The target is the regulatory protein RecX from Bacteroidia, possibly a single domain of it. RecX proteins regulate the bacterial recombinase RecA. The binding site is mostly helical, with exposed hydrophobic side chains set among charged ones, and the binder is a nanobody of 121 residues.

Target sequence: MNEARDRALRKAKNLCAKSEKCAKDIKEKLRQWEIPIEFYEEIIEALYAGKFLDDLRYAESYVHDKIYLSKWGKQKVAFSLRSKDIADVTIQQALQEIDSERYEKGLLELLQKKEKSVKAKSVYEKKAKLIRFGVSRGFSMSEIDKILNEIV

Starting nanobody: QVQLVESGGGLVQAGGSLRLSCAASGFLDNILEEHWYRQAPGKEREWVAAILVIGGSTHYADSVKGRFTISRDNAKNTVYLQMNSLKPEDTAVYYCNVEKLNEFGESYYYWGQGTQVTVSA

Backbone model:
Amino acid sequence: MNEARDRALRKAKNLCAKSEKCAKDIKEKLRQWEIPIEFYEEIIEALYAGKFLDDLRYAESYVHDKIYLSKWGKQKVAFSLRSKDIADVTIQQALQEIDSERYEKGLLELLQKKEKSVKAKSVYEKKAKLIRFGVSRGFSMSEIDKILNEIV
Amino acid sequence: QVQLVESGGGLVQAGGSLRLSCAASGFLDNILEEHWYRQAPGKEREWVAAILVIGGSTHYADSVKGRFTISRDNAKNTVYLQMNSLKPEDTAVYYCNVEKLNEFGESYYYWGQGTQVTVSA
Repeated sequence: MNEARDRALRKAKNLCAKSEKCAKDIKEKLRQWEIPIEFYEEIIEALYAGKFLDDLRYAESYVHDKIYLSKWGKQKVAFSLRSKDIADVTIQQALQEIDSERYEKGLLELLQKKEKSVKAKSVYEKKAKLIRFGVSRGFSMSEIDKILNEIV
Repeated sequence: QVQLVESGGGLVQAGGSLRLSCAASGFLDNILEEHWYRQAPGKEREWVAAILVIGGSTHYADSVKGRFTISRDNAKNTVYLQMNSLKPEDTAVYYCNVEKLNEFGESYYYWGQGTQVTVSA
């Protein structure tokens, strides 16, 4: 019992050392490792106390990866982080660190690439498809509006 | 969550003009397109015109091109259909329709109650 908890804590620390984790990620691992649920809270608390978990650090890493590398819009990133039980204030803090020029350039390049592959019979249909695509990637209508005229 | 109210219908002689209005209220975020449809007695509802809220591009059914003009007043959240050179075949109930996107880019549609347009010979 104490040995199983201690082994789980060491395994969780090793996971956190490899990449940022949120508490929900660790709880899923504890479930997979069949750790008794009564140990979850103390394991999570120990990970926070030791700085192995940090919600802002996690959110910043997640935002960087999804915005810059995966080319997600802020709305999709925020939705995904909320599903990971990250507080709204922490999500907004991480999103405020995004370089707006890099973000907008990423959207422009994403829509330019999509424009080349989209099949449309008119400029109207092409614009509608690009807007739908941008929204599905998590960009707002106002963000898309800002750059759409540069494409079509 | 979006309410649409059409107005401006009525009786007009062939060759005349009418201007339809569609006022939108409620939660108006993420509106992609606004449309006009019409339904004549005994016929299926048919698409007439569309406008993209972003950029204002327009699209028309062949039967109305050159005679009808769709436009939007963004400040009033109101779409208009200017109908010129009206024909008896244009007689129908005209419906306003809004296509709104959710956060996944999926479409949801809202309909107005319709306004009657009657074109006499």

Residues are numbered sequentially along each chain, not by an antibody scheme. Nothing here has been tested at the bench, so all structures and outcomes are predictions from a model.

At the start, the nanobody's CDR1 loop touches target Tyr124, Ile131 and Met141. CDR2 spans the target from Tyr124 and Lys127 to Asp145, while CDR3 meets target Phe79, Arg132 and Val135. All mutations are in the nanobody, and each variant is built on and compared with the baseline, the best design so far.

## Variant 1: Ile51Val + Leu101Tyr

Ile51 in CDR2 only grazes target Tyr124, while Leu101 in CDR3 rests against target Arg132 and Val135. What happens when the first shrinks and the second becomes aromatic?

Result: The calculation strongly disfavors the pair, and the baseline stays. No reliable binding arrangement emerges, and neither mutation can be singled out.

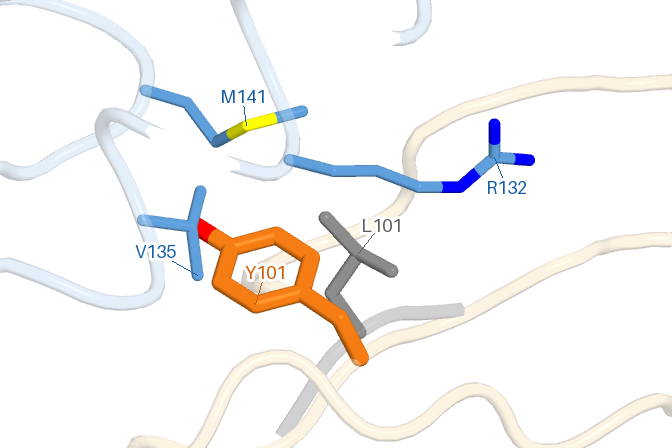
Leu101Tyr near target Arg132, Val135 and Met141, with the old side chain gray, the new one orange and target residues blue. These views use one predicted model apiece and draw its polar contacts as dashes; the discussion ignores those that don't recur across predictions.

## Variant 2: Asn30Asp + Leu101Phe

Asn30 in CDR1 lies against target Met141, and Leu101 against target Arg132 and Val135. How do a negative charge at 30 and a ring at 101 fare?

Result: This variant is disfavored and set aside, with its placement on the target uncertain. A charge beside methionine could be costly, or the ring could fit poorly.

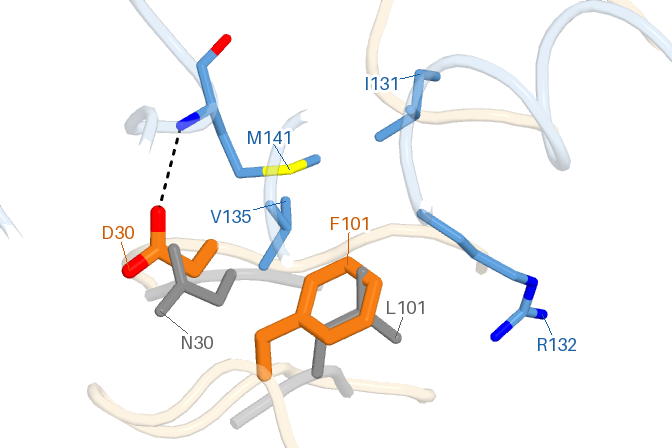
Asn30Asp and Leu101Phe with target Ile131, Arg132, Val135 and Met141.

## Variant 3: Asn30Thr + Ile51Asn

Asn30 contacts target Met141, and Ile51 brushes target Tyr124. What do small polar replacements do at both positions?

Result: They are heavily disfavored, so the baseline holds. The model cannot place the nanobody with confidence, leaving no contacts to explain why.

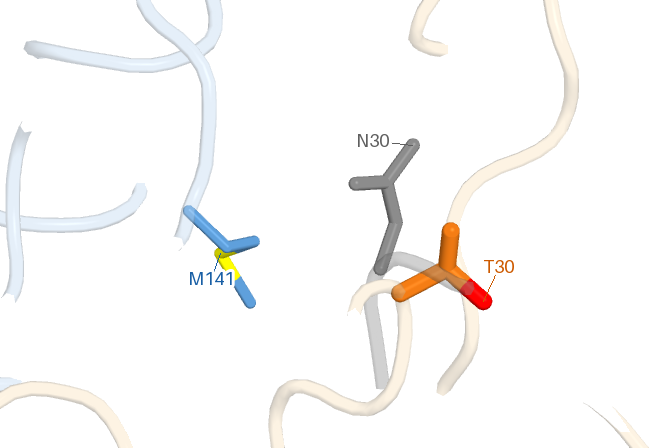
Asn30Thr beside target Met141, with the variant overlaid on the baseline's pose.

## Variant 4: Ile51Phe

Ile51 has only marginal contact with target Tyr124. How does a larger hydrophobic residue do here on its own?

Result: The calculation disfavors it by a wide margin and finds no dependable pose, so Ile51 stays. This position usually faces into a nanobody's core, where a ring might disturb the support for CDR2.

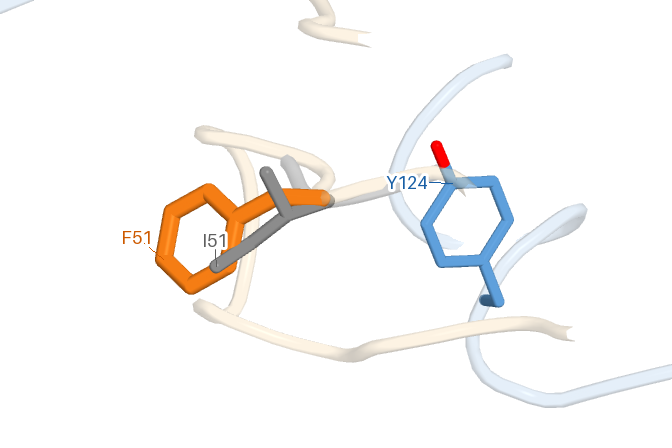
Ile51Phe near target Tyr124, with the variant superimposed on the baseline's pose.

## Variant 5: Leu32Arg

Leu32 in CDR1 makes a hydrophobic contact with target Ile131. What follows when it becomes long and positively charged?

Result: Arginine is disfavored and dropped. The nanobody docks differently, with Arg32 just skimming target Ser142. Target Ile131 probably needs a nonpolar partner.

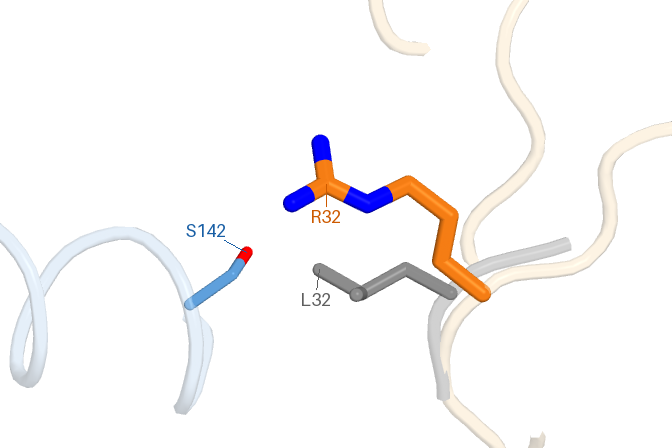
Leu32Arg and target Ser142, with the baseline nanobody overlaid on the variant's pose.

## Variant 6: Ile51Asp

Ile51 sits at the fringe of target Tyr124. What is the effect of an acid here?

Result: Aspartate is strongly disfavored, gives no trustworthy pose and is discarded. Every variant altering Ile51 has fared badly, which suggests that the loop depends on both its shape and its hydrophobicity.

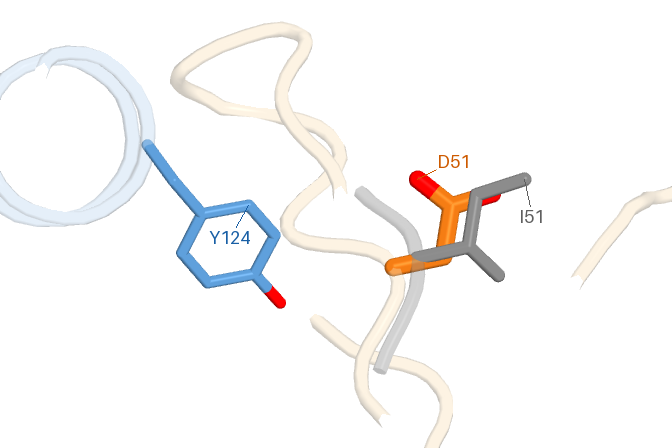
Ile51Asp near target Tyr124, with the variant laid over the baseline's pose.

## Variant 7: Thr58Ser

Thr58 in CDR2 makes glancing contact with target Tyr124. What does removing its methyl group do?

Result: The calculation is essentially indifferent, and the baseline keeps Thr58. Serine grazes the same tyrosine, and nanobody Ile54 picks up target Ile144 with no clear benefit. The methyl seems to contribute little.

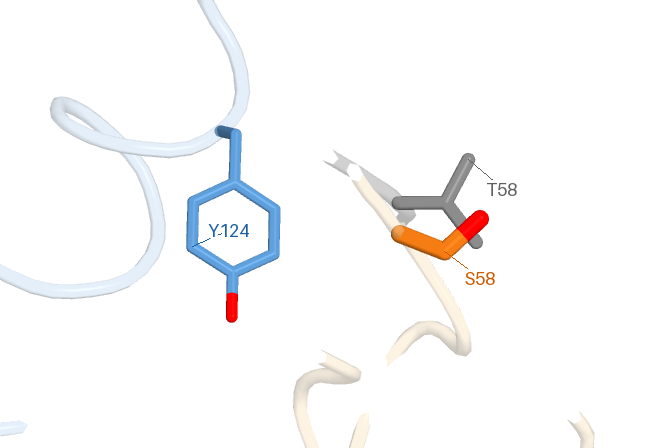
Thr58Ser beside target Tyr124.

## Variant 8: Ser57Asp

Ser57 in CDR2 lies against target Tyr124 and hydrogen-bonds to target Lys127. How does a carboxylate compare with its hydroxyl?

Result: Aspartate is favored by the calculation and enters the baseline. Asp57 packs against both target residues and forms a salt bridge with Lys127. That charge pairing likely explains the gain, which comes even though nanobody Phe104 loses contact with target Phe79.

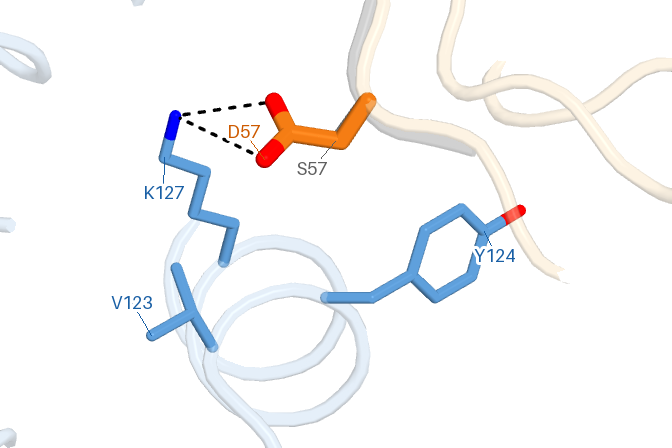
Ser57Asp with target Val123, Tyr124 and Lys127.

## Variant 9: Leu52Glu + Leu101Trp

Leu52 in CDR2 nestles against target Tyr124, Lys127 and Ala128, and Leu101 against target Arg132 and Val135. What comes of an acid at 52 and a bulky ring at 101?

Result: The combination is sharply disfavored, with no convincing pose, and is not kept. Each aromatic tried at 101 has appeared in a disfavored variant, but always alongside another mutation.

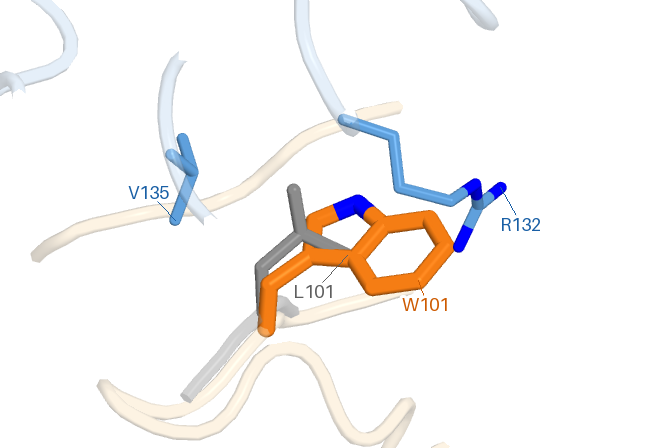
Leu101Trp near target Arg132 and Val135, with the variant overlaid on the baseline's pose.

## Variant 10: Ile54Trp

Ile54 in CDR2 touches target Ile131, Met141 and Asp145. How does this spot respond to a much larger side chain?

Result: Tryptophan is strongly disfavored, so Ile54 remains. The nanobody shifts, and Trp54 meets target Met141, Ser142 and Asp145 but not Ile131. The ring is probably too large to settle where isoleucine does.

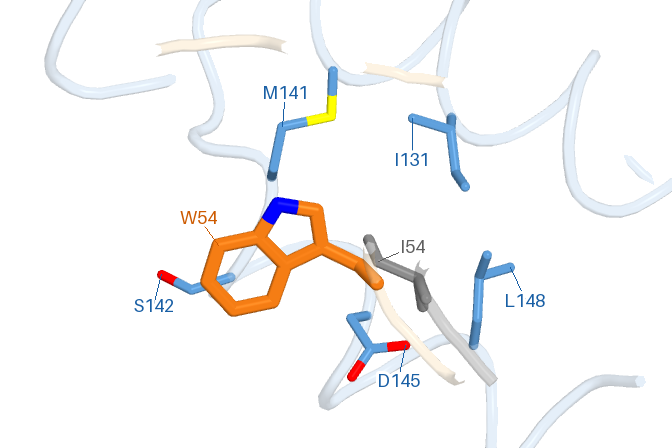
Ile54Trp among target Ile131, Met141, Ser142, Asp145 and Leu148.

## Variant 11: Glu33His + Ile54Leu

Glu33 in CDR1 packs against target Tyr124 and hydrogen-bonds to it, while Ile54 contacts target Ile131, Met141 and Asp145. How do histidine and leucine serve in their places?

Result: The calculation heavily disfavors them, and the baseline is unchanged. The nanobody moves, and neither new residue holds a consistent target contact. Altered branching at 54 may matter, but His33 could equally be responsible.

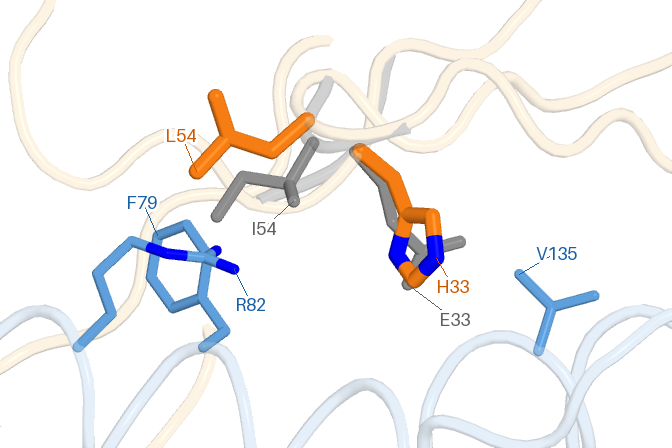
Glu33His and Ile54Leu with target Phe79, Arg82 and Val135, the baseline nanobody overlaid on the variant's pose.

## Variant 12: Asn30Phe + Glu103Met

Asn30 touches target Met141, and Glu103 in CDR3 hardly reaches target Val135 and Ser136. What happens when both become hydrophobic?

Result: The pair is favored and carried forward. Phe30 contacts target Gln75, Val135, Ser140 and Met141, and Met103 reaches target Phe79. The backbone of nanobody Gly105 also gains a hydrogen bond to target Arg132. Covering more nonpolar surface plausibly helps, though the credit cannot be divided between the mutations.

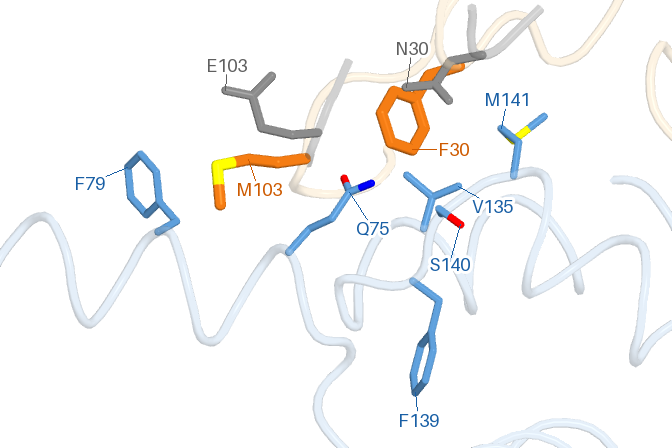
Asn30Phe and Glu103Met with target Gln75, Phe79, Val135, Phe139, Ser140 and Met141.

## Variant 13: Leu52Glu

In this baseline, Leu52 contacts target Tyr124, Lys127, Ala128 and Ile131. What does glutamate do here as a lone mutation?

Result: It is disfavored, and Leu52 is retained. Glu52 keeps target Tyr124 and forms a salt bridge with Lys127, but gives up Ala128 and Ile131. Nanobody Ile54 gains packing and a backbone hydrogen bond with that lysine, while Asp57 loses its salt bridge and its packing on Tyr124 and Lys127. One salt bridge apparently just replaces another, at the cost of hydrophobic contact.

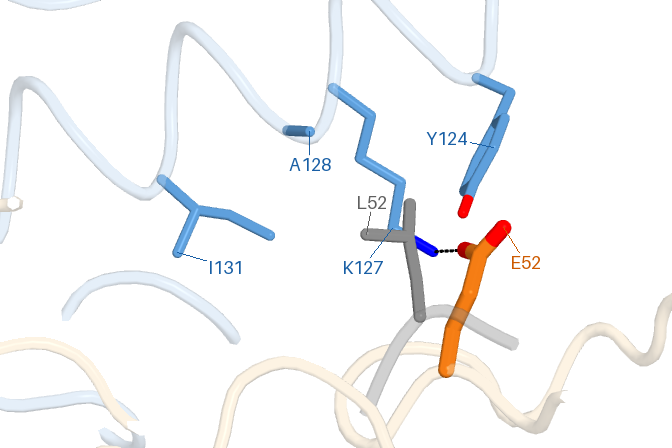
Leu52Glu with target Tyr124, Lys127, Ala128 and Ile131.

## Variant 14: Glu33Lys

Glu33 lies against target Tyr124 and shares a hydrogen bond with it. What does reversing its charge do?

Result: The calculation favors lysine, which joins the baseline. Lys33 still packs against the tyrosine but lacks the hydrogen bond, so the contacts do not explain the gain. Its long hydrocarbon stem may simply suit the ring.

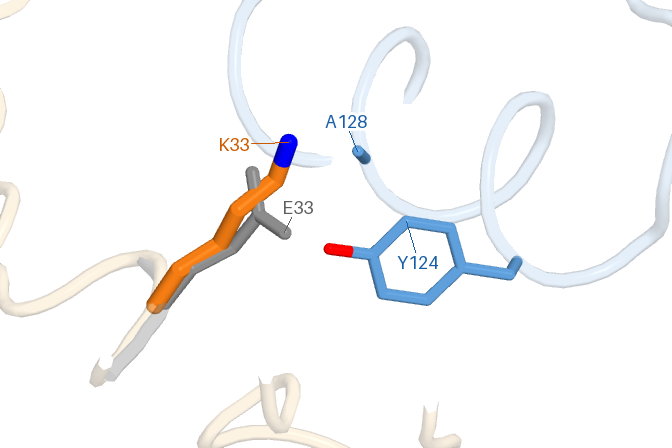
Glu33Lys beside target Tyr124 and Ala128.

## Variant 15: Phe104Val

Phe104 in CDR3 now only skims target Ser136. What is the effect of trading its ring for a small branched group?

Result: The change is about neutral in the calculation, and Phe104 stays. Valine brushes the same serine, suggesting that this side chain carries little of the interface.

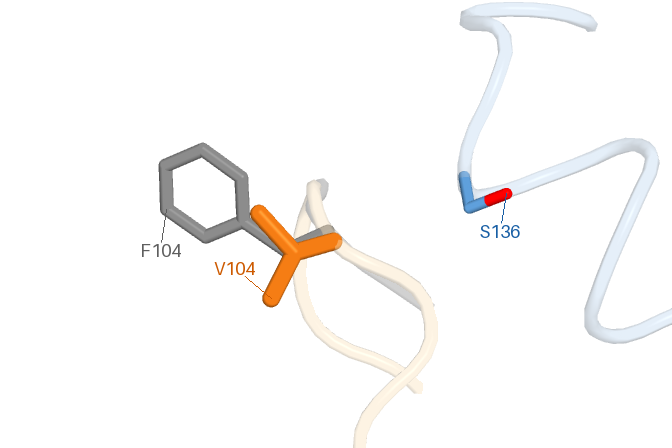
Phe104Val next to target Ser136.

## Variant 16: Phe30Leu + Leu52Lys

Phe30 contacts target Gln75, Val135, Ser140 and Met141, while Leu52 meets target Tyr124, Lys127 and Ala128. How do a smaller residue at 30 and a positive charge at 52 fare?

Result: This pair is strongly disfavored and left behind, with no well-defined pose. Lys52 might be repelled by target Lys127, and Leu30 might cover less surface, but these effects are not separated.

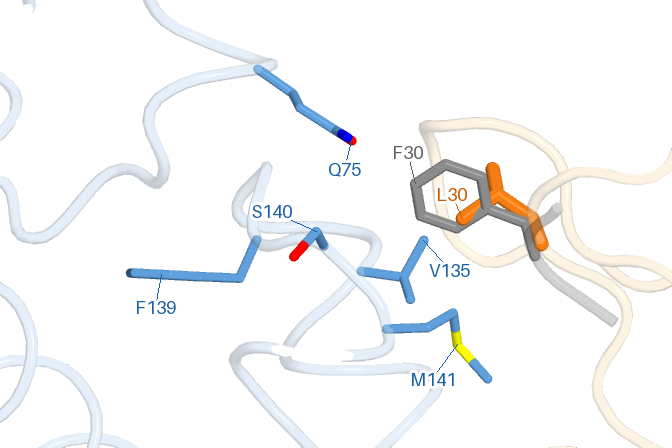
Phe30Leu with target Gln75, Val135, Phe139, Ser140 and Met141.

## Variant 17: Ile54Trp + Leu101Ile

Ile54 rests on target Ile131, Met141 and Asp145, and Leu101 on target Arg132 and Val135. What do tryptophan and isoleucine do together in this baseline?

Result: The calculation disfavors them by a large margin, and the baseline stands. Ile101 keeps leucine's contacts, while Trp54 again exchanges target Ile131 for Ser142. Nanobody Phe30 also loses target Ser140, and Leu52 loses target Lys127. Tryptophan is the likelier cause, since it was strongly disfavored alone.

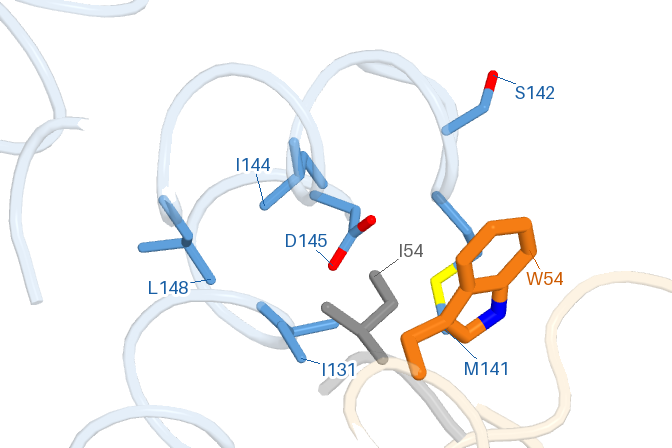
Ile54Trp with target Ile131, Met141, Ser142, Ile144, Asp145 and Leu148.

## The final design

The best design is variant 14, which carries Asn30Phe + Glu33Lys + Ser57Asp + Glu103Met. The calculation strongly favors it over the starting nanobody and models its interface with confidence.

Final nanobody: QVQLVESGGGLVQAGGSLRLSCAASGFLDFILKEHWYRQAPGKEREWVAAILVIGGDTHYADSVKGRFTISRDNAKNTVYLQMNSLKPEDTAVYYCNVEKLNMFGESYYYWGQGTQVTVSA

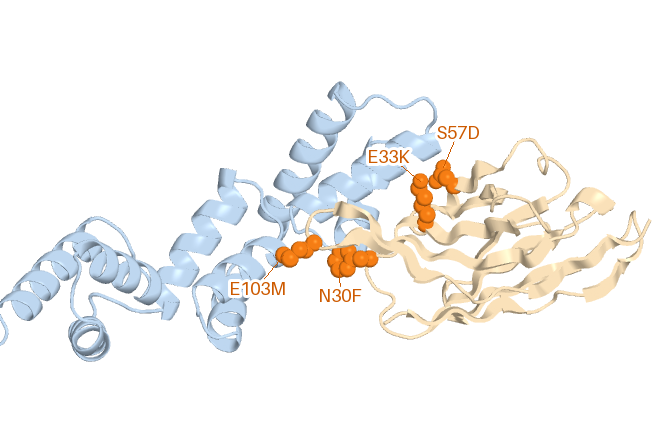
The whole final complex, with the target pale blue, the nanobody pale orange and side chains that differ from the start as orange spheres.

## What this target wants

The predictions favor hydrophobic cover over the center of the site. Nanobody Leu32 and Ile54 meet target Ile131, Leu52 lies by target Tyr124 and Ala128, and Leu101 rests on target Arg132 and Val135. An aromatic at 30 and methionine at 103, favored as a pair, extend that cover around target Met141 and onto Phe79.

The target's positive residues take polar partners. Aspartate at nanobody position 57 pairs with target Lys127, while target Arg132 is held by a salt bridge from Glu99 and hydrogen bonds from Ser107 and the Gly105 backbone. Target Tyr124 is also flanked by nanobody His59 and position 33, where lysine is favored over glutamate.

The predictions argue against replacing Ile51, despite its slight target contact, and against arginine at 32, charge at 52 or tryptophan at 54. Aromatics at 101 are suspect, though never tested alone. Positions 58 and 104 tolerate the smaller residues tried, with no predicted gain in binding.